Mutating a minibinder against a cellulose synthase

The target is a cellulose synthase from Zavarzinia, or possibly one domain of it.

Target sequence: MILPGRAAAPAAEGPEARYRDALFTEGALDPFFAALADEVLVLAGTEDAVAFMRQVGRRLASVMPLGPCDTLEALETAANQALRGRRWGWVRLAEVEAGIRISHGALPVVVTIRTQSALAALLEGLYSTWMHRAGGADHLQARHIAPGEAGTIDLLYGR

The binder is a 72-residue minibinder with three helices.

Starting design: RSPLSLKYLLEKEALIGLLAEDDEFERFLRRRFDDFDDEVDRQGQGDVSDEEFEDFREDLLEDIDDFRRRRQ

The two are predicted to dock like this:
């Protein structure tokens, strides 16, 4: 049995290792995502920025495909598995009187008044695509309904 | 009671989204689906067969015609 090399110095003890550790735990990309969203809003205006972000969400669904799911619970489990692998938060799916409520929490960026519509649009694209691929009809979409409780973004899939 | 299949749930939302013209009509449709869900549950079924759903669809379309006549 040959143990692969330990030629490199342990990264966990140096200033570079501490910097990389902080990067993963402190949300180092948060300012970048906020600046990107703001600049898209400034250059394109709100309506076009929302449409653009919805397309980004559709593309995210394509790179995070879910397997076949027979129940809403299985769909929620699959979605959470995909999200957890990317540190994109968590989701709850619930059948409610008006359709299917989608509650997404712990986004890796701070949700502000300025960025909320862009992040909600991204989630609309993501979940509309996931629901369509799970068998949902073309005339249905996930739409943002309100800020959720405890900092979630809530969508409704249905009419 | 176990949850109904995702296929059925998505077909329900698709029909309601296609047919509901307003909030009152949507409430009517959702009550009819709730009654159907309860009947399936009372019979101890874990899922809705294609034949049961087709029979329900035919009955639903008749009830929709009746609902429209009563309102108009």
């Amino acid at each position: 049995m040959i143990l692969p090399g330990r030629a490199a110095a342990p990264a966990a003890e140096g200033p570079e290792a501490r910097y990389r550790d902080a990067l993963f735990t402190e949300g180092a990309l948060d300012p970048f995502f906020a600046a990107l969203a703001d600049e898209v809003l400034v250059l394109a205006g709100t309506e076009d920025a929302v449409a653009f972000m919805r397309q980004v969400g559709r593309r995210l669904a394509s790179v995070m495909p879910l397997g076949p799911c027979d129940t809403l619970e299985a769909l929620e489990t699959a979605a959470n598995q995909a999200l957890r692998g990317r540190r994109w938060g968590w989701v709850r799916l619930a059948e409610v009187e008006a359709g299917i409520r989608i509650s997404h929490g712990a986004l890796p960026v701070v949700v502000t008044i300025r960025t909320q519509s862009a992040l909600a649009a991204l989630l609309e694209g993501l979940y509309s695509t996931w629901m369509h691929r799970a068998g949902g009809a073309d005339h249905l979409q996930a739409r943002h309904i309100a800020p959720g409780e405890a900092g979630t973004i809530d969508l409704l899939y249905g009419r | 009671r176990s949850p109904l299949s995702l296929k059925y749930l998505l077909e329900k939302e698709a029909l309601i989204g296609l047919l509901a013209e307003d909030d009152e009509f949507e409430r009517f449709l959702r009550r009819r689906f709730d009654d159907f869900d309860d009947e399936v549950d009372r019979q101890g079924q874990g899922d809705v067969s294609d034949e049961e759903f087709e029979d329900f669809r035919e009955d639903l379309l008749e009830d929709i015609d009746d609902f429209r006549r009563r309102r108009q």

The site on the target includes the stretch from Cys69 to Leu75, a strand and loop from Glu95 to Ile100, the region from Met131 to Leu140, and Tyr157 to Arg159. All structures and outcomes here are computed predictions, not measurements. Each variant mutates the best design so far and is compared with it.

1. Would one regret ordering Leu4 to Arg? Result: No, predicted binding improves, and the mutation is kept. Position 4, in the binder's opening loop, has no steady target contact with either side chain, and binder Leu10 stops packing on target Tyr157. The contacts do not explain the gain.

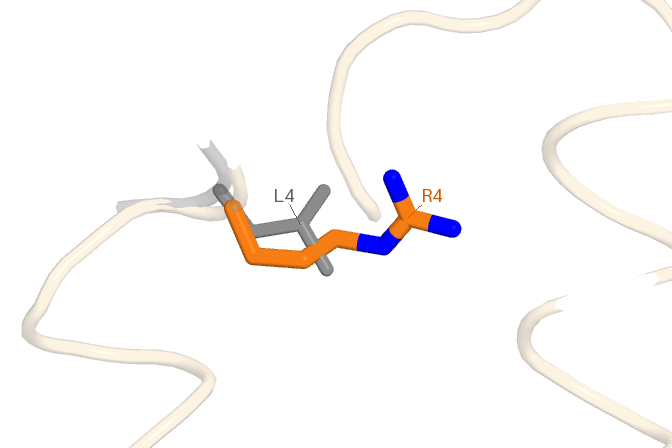
Leu4 to Arg, with no target residue close enough to draw; close-ups show the old side chain in gray, the new in orange and target residues in blue. Only one of the repeated predictions is pictured each time, with dashes for its possible hydrogen bonds; the text counts only contacts that most of the models share.

2. Are Leu18 to Arg, Phe36 to Leu and Asp59 to Arg together bad news for binding? Result: No, they are predicted to be good news, and all three are carried forward. In helix 1, Leu18 only grazes target His139, whereas the long, polar Arg18 packs against it and forms a hydrogen bond. Binder Leu10 also regains target Tyr157. Positions 36 and 59, in helices 2 and 3, make no lasting target contact. Arg18 is a plausible contributor, but its share is not isolated.

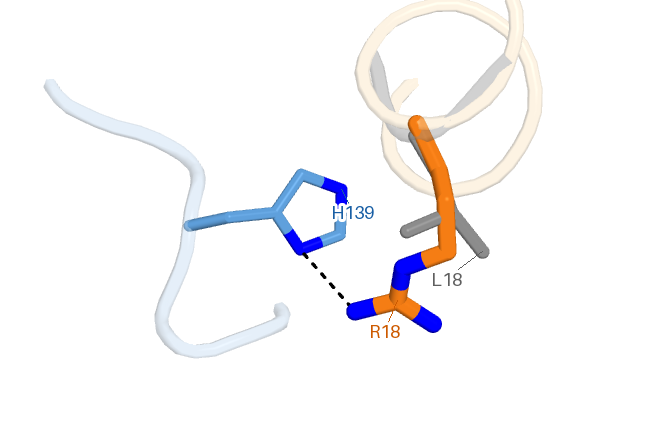
Leu18 to Arg beside target His139.

3. Does Leu61 to Glu damage binding? Result: It does not; predicted binding is about the same, and Leu61 stays. Neither side chain engages the target from this spot in helix 3, which probably explains why a new charge matters so little.

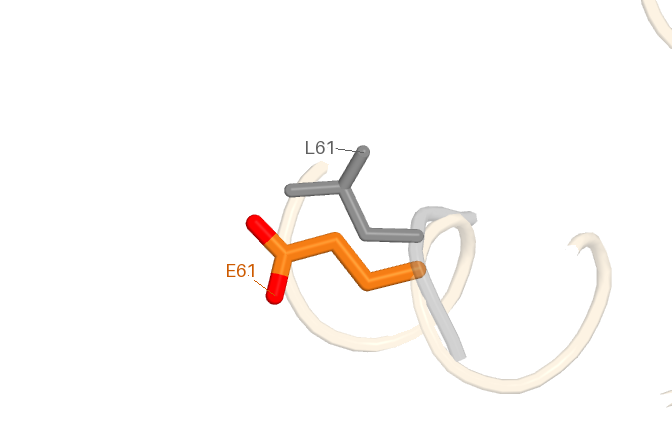
Leu61 to Glu, with no target residue near enough to show.

4. Could Leu6 to Ala, Leu9 to Tyr and Glu13 to Val weaken the interaction? Result: Yes, it is predicted to be far weaker, and the variant is dropped. All three lie in helix 1. Leu6 packs against target Cys69, Thr71, Leu72 and Leu75, Leu9 against target Leu72, and Glu13 against target Gly99. The variant has no reliable docked position. Shrinking one leucine and enlarging the other may spoil the fit around target Leu72, but no single mutation can be blamed.

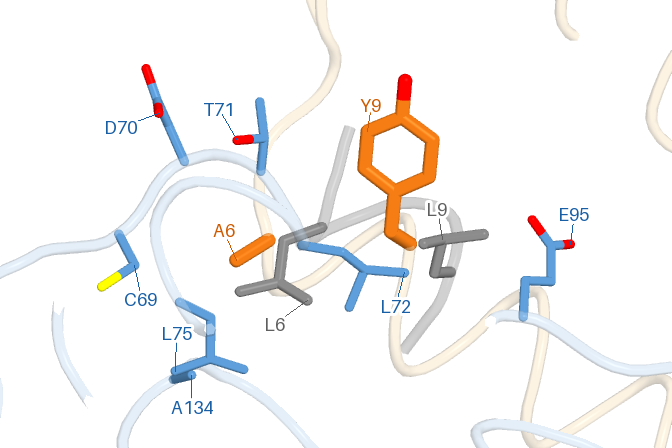
Leu6 to Ala and Leu9 to Tyr, with target residues including Cys69, Leu72 and Leu75.

5. How does Leu6 to Gln affect recognition of the target? Result: Predicted recognition suffers badly, so Leu6 stays. Besides its packing, Leu6 makes a backbone-to-backbone hydrogen bond with target Asp70. With Gln, the binder cannot be placed confidently. A polar amide is probably a poor partner for target Leu72 and Leu75, though shape may matter too.

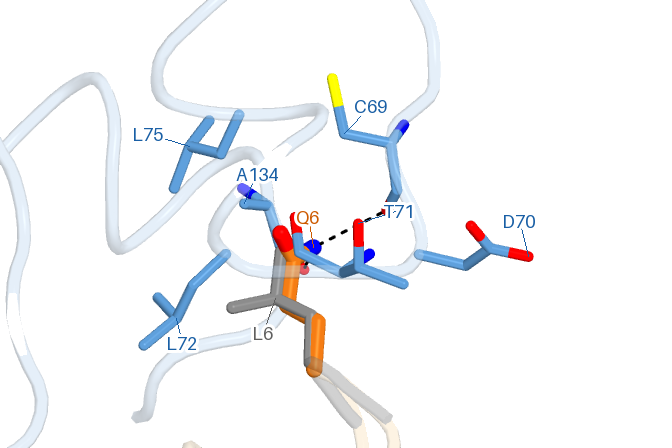
Leu6 to Gln among target Cys69, Asp70, Thr71, Leu72, Leu75 and Ala134.

6. Is Ala14 to Trp a mutation one would regret? Result: Probably; predicted binding is much worse, and Ala14 is retained. This helix 1 residue hydrogen-bonds through its backbone to target His139, while the Trp variant yields no trustworthy complex. Such a bond needs a close approach, which a bulky indole may prevent.

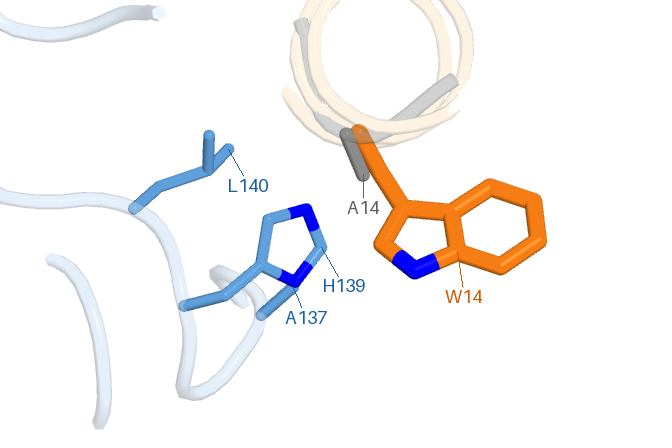
Ala14 to Trp near target Ala137, His139 and Leu140.

7. Is Glu13 to Lys bad news for the binder? Result: Yes, very bad news for predicted binding, and it is discarded. Like Glu13, Lys13 packs on target Gly99. It adds packing and a salt bridge with target Glu95, and a hydrogen bond to the backbone of target Val96. Binder Leu6 and Leu9 also gain packing, on target Asp70 and Ile100 respectively. However, binder Leu10 loses target Tyr157, and binder Arg30 loses its packing and hydrogen bond with target Ala98. The new contacts may shift the binder at the expense of more valuable ones.

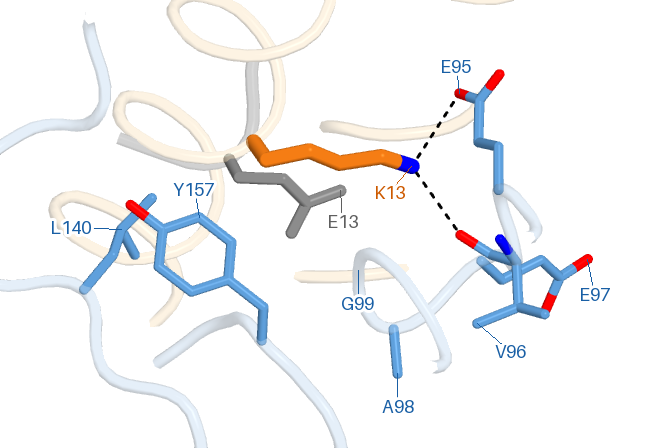
Glu13 to Lys, with target residues including Glu95, Val96, Ala98 and Gly99.

8. Do Ala14 to Leu, Glu26 to Thr and Arg30 to Met damage binding? Result: They do; predicted binding falls sharply, and none is kept. In helix 2, Glu26 forms a salt bridge with target Arg159, and Arg30 hydrogen-bonds to the backbone of target Glu97 and Ala98. Thr lacks the charge and Met the hydrogen-bond donors, while Leu adds bulk at position 14. Any of these could explain why no convincing arrangement emerges.

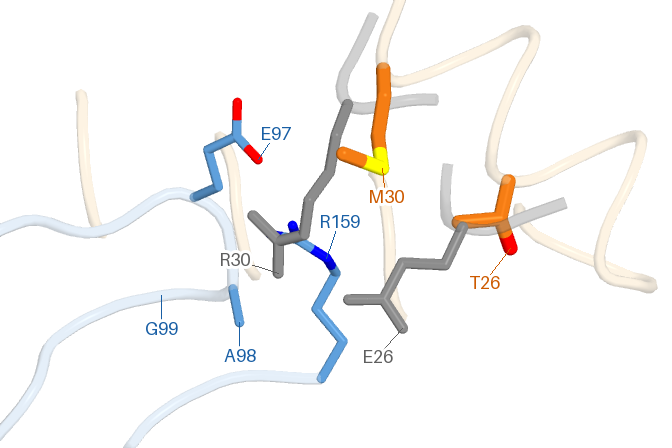
Arg30 to Met and Glu26 to Thr, with target Glu97, Ala98, Gly99 and Arg159.

9. Could Leu29 to Ala weaken the interaction? Result: Unlikely; it is predicted to strengthen it, and this becomes the best design so far. Position 29, in helix 2, has no persistent target contact before or after. Binder Arg30 stops packing on target Glu97, and binder Asp34 comes near that same negative residue. Neither change looks helpful, so the contacts leave the gain unexplained.

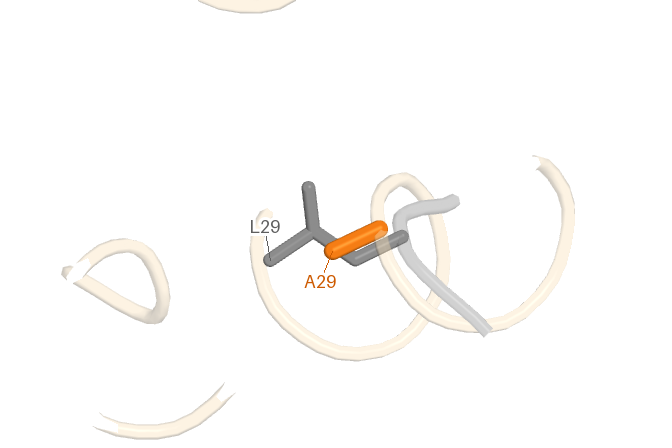
Leu29 to Ala, with no target residue within drawing range.

10. What does Arg18 to Glu do to recognition? Result: Predicted recognition looks essentially the same, and Arg18 stays. Glu18 still packs on target His139 but lacks the hydrogen bond. That bond, and the positive charge, therefore seem dispensable here.

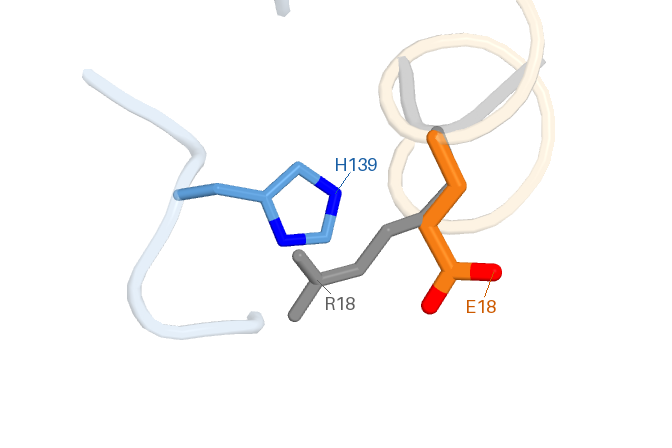
Arg18 to Glu beside target His139.

11. Would ordering Leu6 to Phe be cause for regret? Result: Probably; binding is expected to be far worse, and the variant is set aside. The snug placement of Leu6 against target Cys69, Thr71, Leu72 and Leu75 gives way to an uncertain complex. Phe is hydrophobic, but larger and flat. Taken with Gln, this suggests the patch needs leucine's shape as well as its nonpolar character.

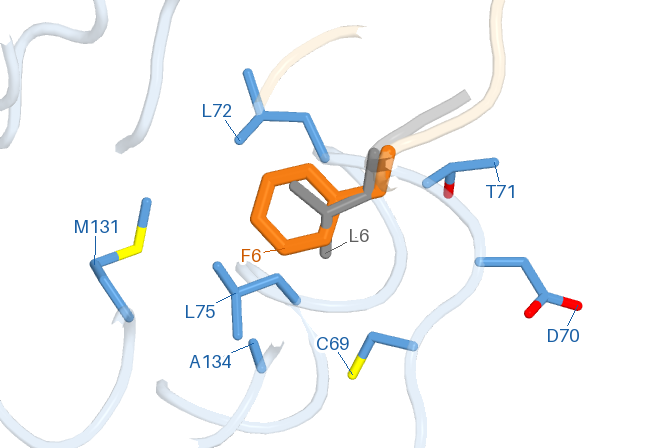
Leu6 to Phe, with target residues including Leu72, Leu75, Met131 and Ala134.

12. Does Lys12 to His spell trouble for binding? Result: Yes, serious trouble is predicted, so Lys12 remains. From helix 1, Lys12 makes a salt bridge with target Glu95. His is shorter and mostly neutral, so it probably cannot replace that pairing, and the model finds no dependable binding mode.

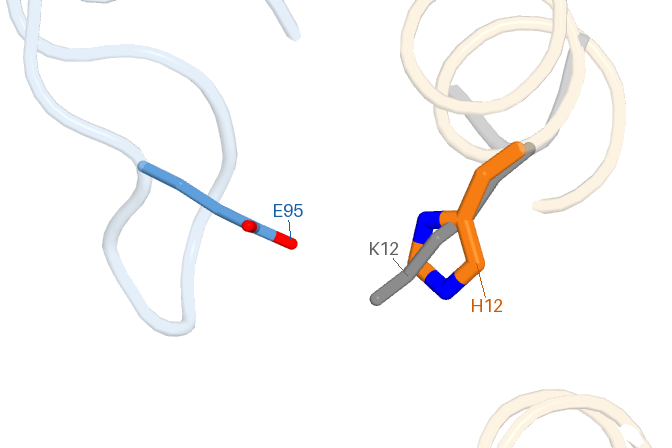
Lys12 to His near target Glu95.

13. Do Gly17 to Ser, Arg18 to Glu and Arg30 to Asp harm binding? Result: They do; predicted binding suffers greatly, and all are dropped. Gly17, in helix 1, lightly brushes target His139 and Arg159, Arg18 contacts target His139, and Arg30 bonds to the backbone of target Glu97 and Ala98. The variant's placement is unresolved. Glu18 is tolerated alone, so suspicion falls on the other two: Ser may crowd position 17, and Asp30 cannot donate arginine's hydrogen bonds.

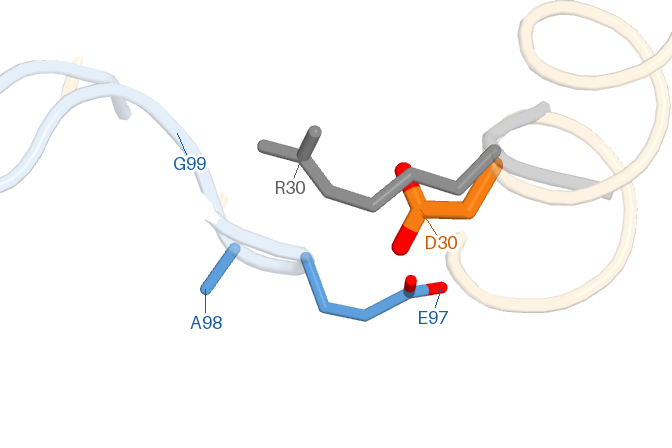
Arg30 to Asp, overlaid on the earlier design's pose, with target Glu97, Ala98 and Gly99.

14. Could Leu19 to Ile, Glu21 to Asp and Ile64 to Val weaken the interaction? Result: Unlikely; it is predicted to stay similar, and the best design so far is unchanged. Positions 19 and 64, in helices 1 and 3, make no steady target contact, and loop position 21 just skims target Arg159 with either acid. These conservative swaps leave the contacts as they were.

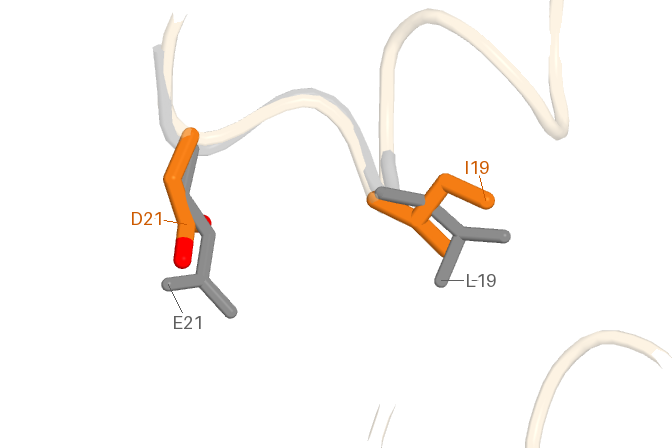
Glu21 to Asp and Leu19 to Ile, with no target residue close enough to appear.

15. How does Lys12 to Trp affect recognition? Result: Predicted recognition is far poorer, and Lys12 is kept. Trp has no charge to pair with target Glu95, and the binder no longer docks with confidence. Since His fares similarly, a flexible, positive side chain seems to be what this position needs.

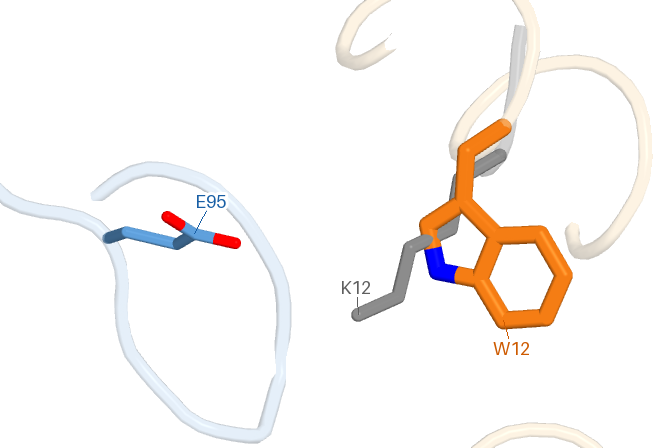
Lys12 to Trp near target Glu95.

16. Would one regret ordering Gln72 to Arg? Result: Not really; predicted binding is about unchanged, and Gln72 stays. This is the binder's C-terminal residue, and neither version holds a contact with the target, so the added charge has no apparent partner there.

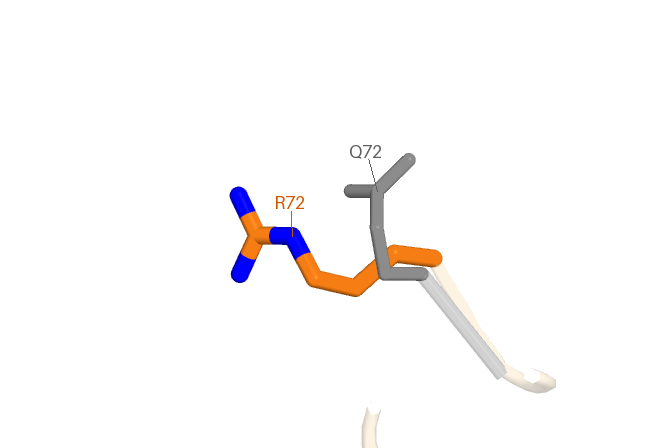
Gln72 to Arg, with no target residue near enough to draw.

17. Are Glu13 to Tyr, Arg18 to Leu and Arg30 to Ser bad news for binding? Result: Yes, a large loss is predicted, and they are not adopted. Glu13 now lies in light contact with target Ala98, Gly99, Leu140, Tyr157 and Gly158, where Tyr may be too bulky. Leu18 cannot hydrogen-bond to target His139, though the starting design also has Leu there. Ser30 is probably too short to reach the backbone of target Glu97 and Ala98. With no credible complex, the causes cannot be separated.

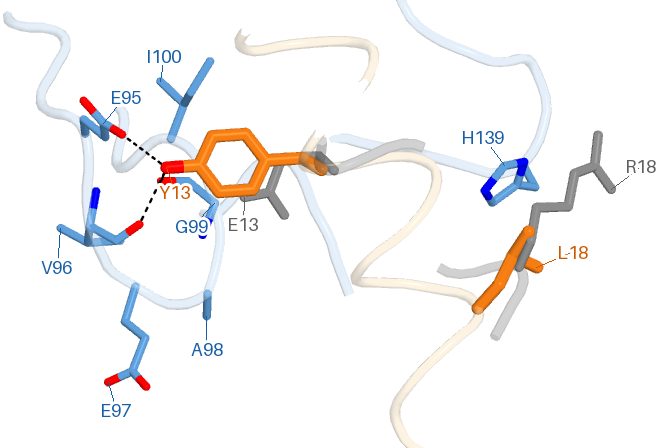
Glu13 to Tyr and Arg18 to Leu, with target residues including Ala98, Gly99 and His139.

18. Do Ser2 to Asp, Glu13 to Ile and Asp34 to Ile damage binding? Result: They do; modelled binding is much worse, and the variant is dropped. Ser2, in the opening loop, hydrogen-bonds to target Glu95, which Asp would tend to repel. Ile13 puts a branched, nonpolar group beside target Gly99. Ile34 removes a helix 2 charge lying near the like-charged target Glu97, which might have helped. The binder's position is left uncertain, and the individual effects are unknown.

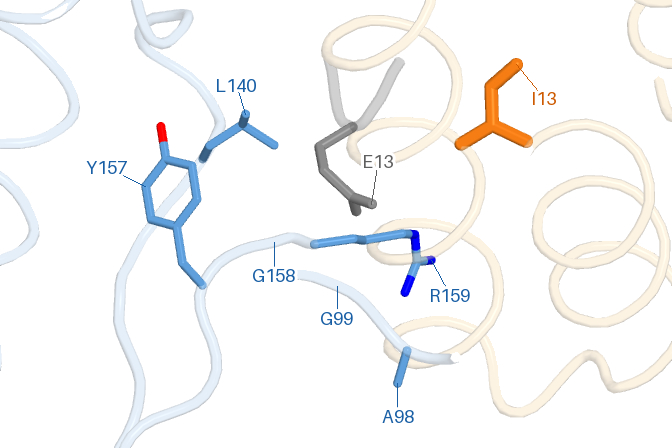
Glu13 to Ile, overlaid on the earlier design's pose, with target residues including Gly99, Leu140 and Tyr157.

The best design overall is variant 9, carrying Leu4 to Arg, Leu18 to Arg, Leu29 to Ala, Phe36 to Leu and Asp59 to Arg. Its interface is modelled confidently, and it is predicted to bind far better than the starting design.

Final design: RSPRSLKYLLEKEALIGRLAEDDEFERFARRRFDDLDDEVDRQGQGDVSDEEFEDFRERLLEDIDDFRRRRQ

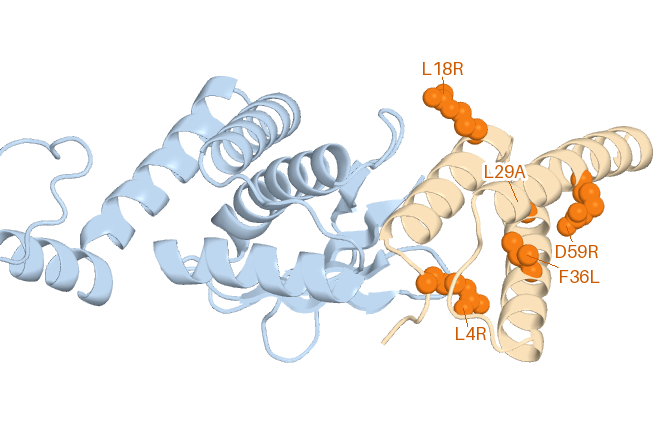
The final complex, with the target in pale blue, the binder in pale orange and side chains that differ from the start as orange spheres.

The predictions favor an interface carried by binder helix 1: leucine at position 6 against target Leu72 and Leu75, positively charged Lys12 opposite target Glu95, and small Ala14 beside target His139. Binder Leu9 and Leu10 add nonpolar packing, and Arg18 packs on target His139, where Glu serves about as well. They also favor keeping Glu13, and probably Arg30 as a donor to the backbone of target Glu97 and Ala98, though Arg30 is only changed alongside other residues. The modelled gains come with mutations that mostly lie outside the contacts. What the predictions disfavor is a polar or aromatic residue at binder position 6, a ring in place of Lys12, bulk at 14, and lysine at 13, even with the salt bridge it brings.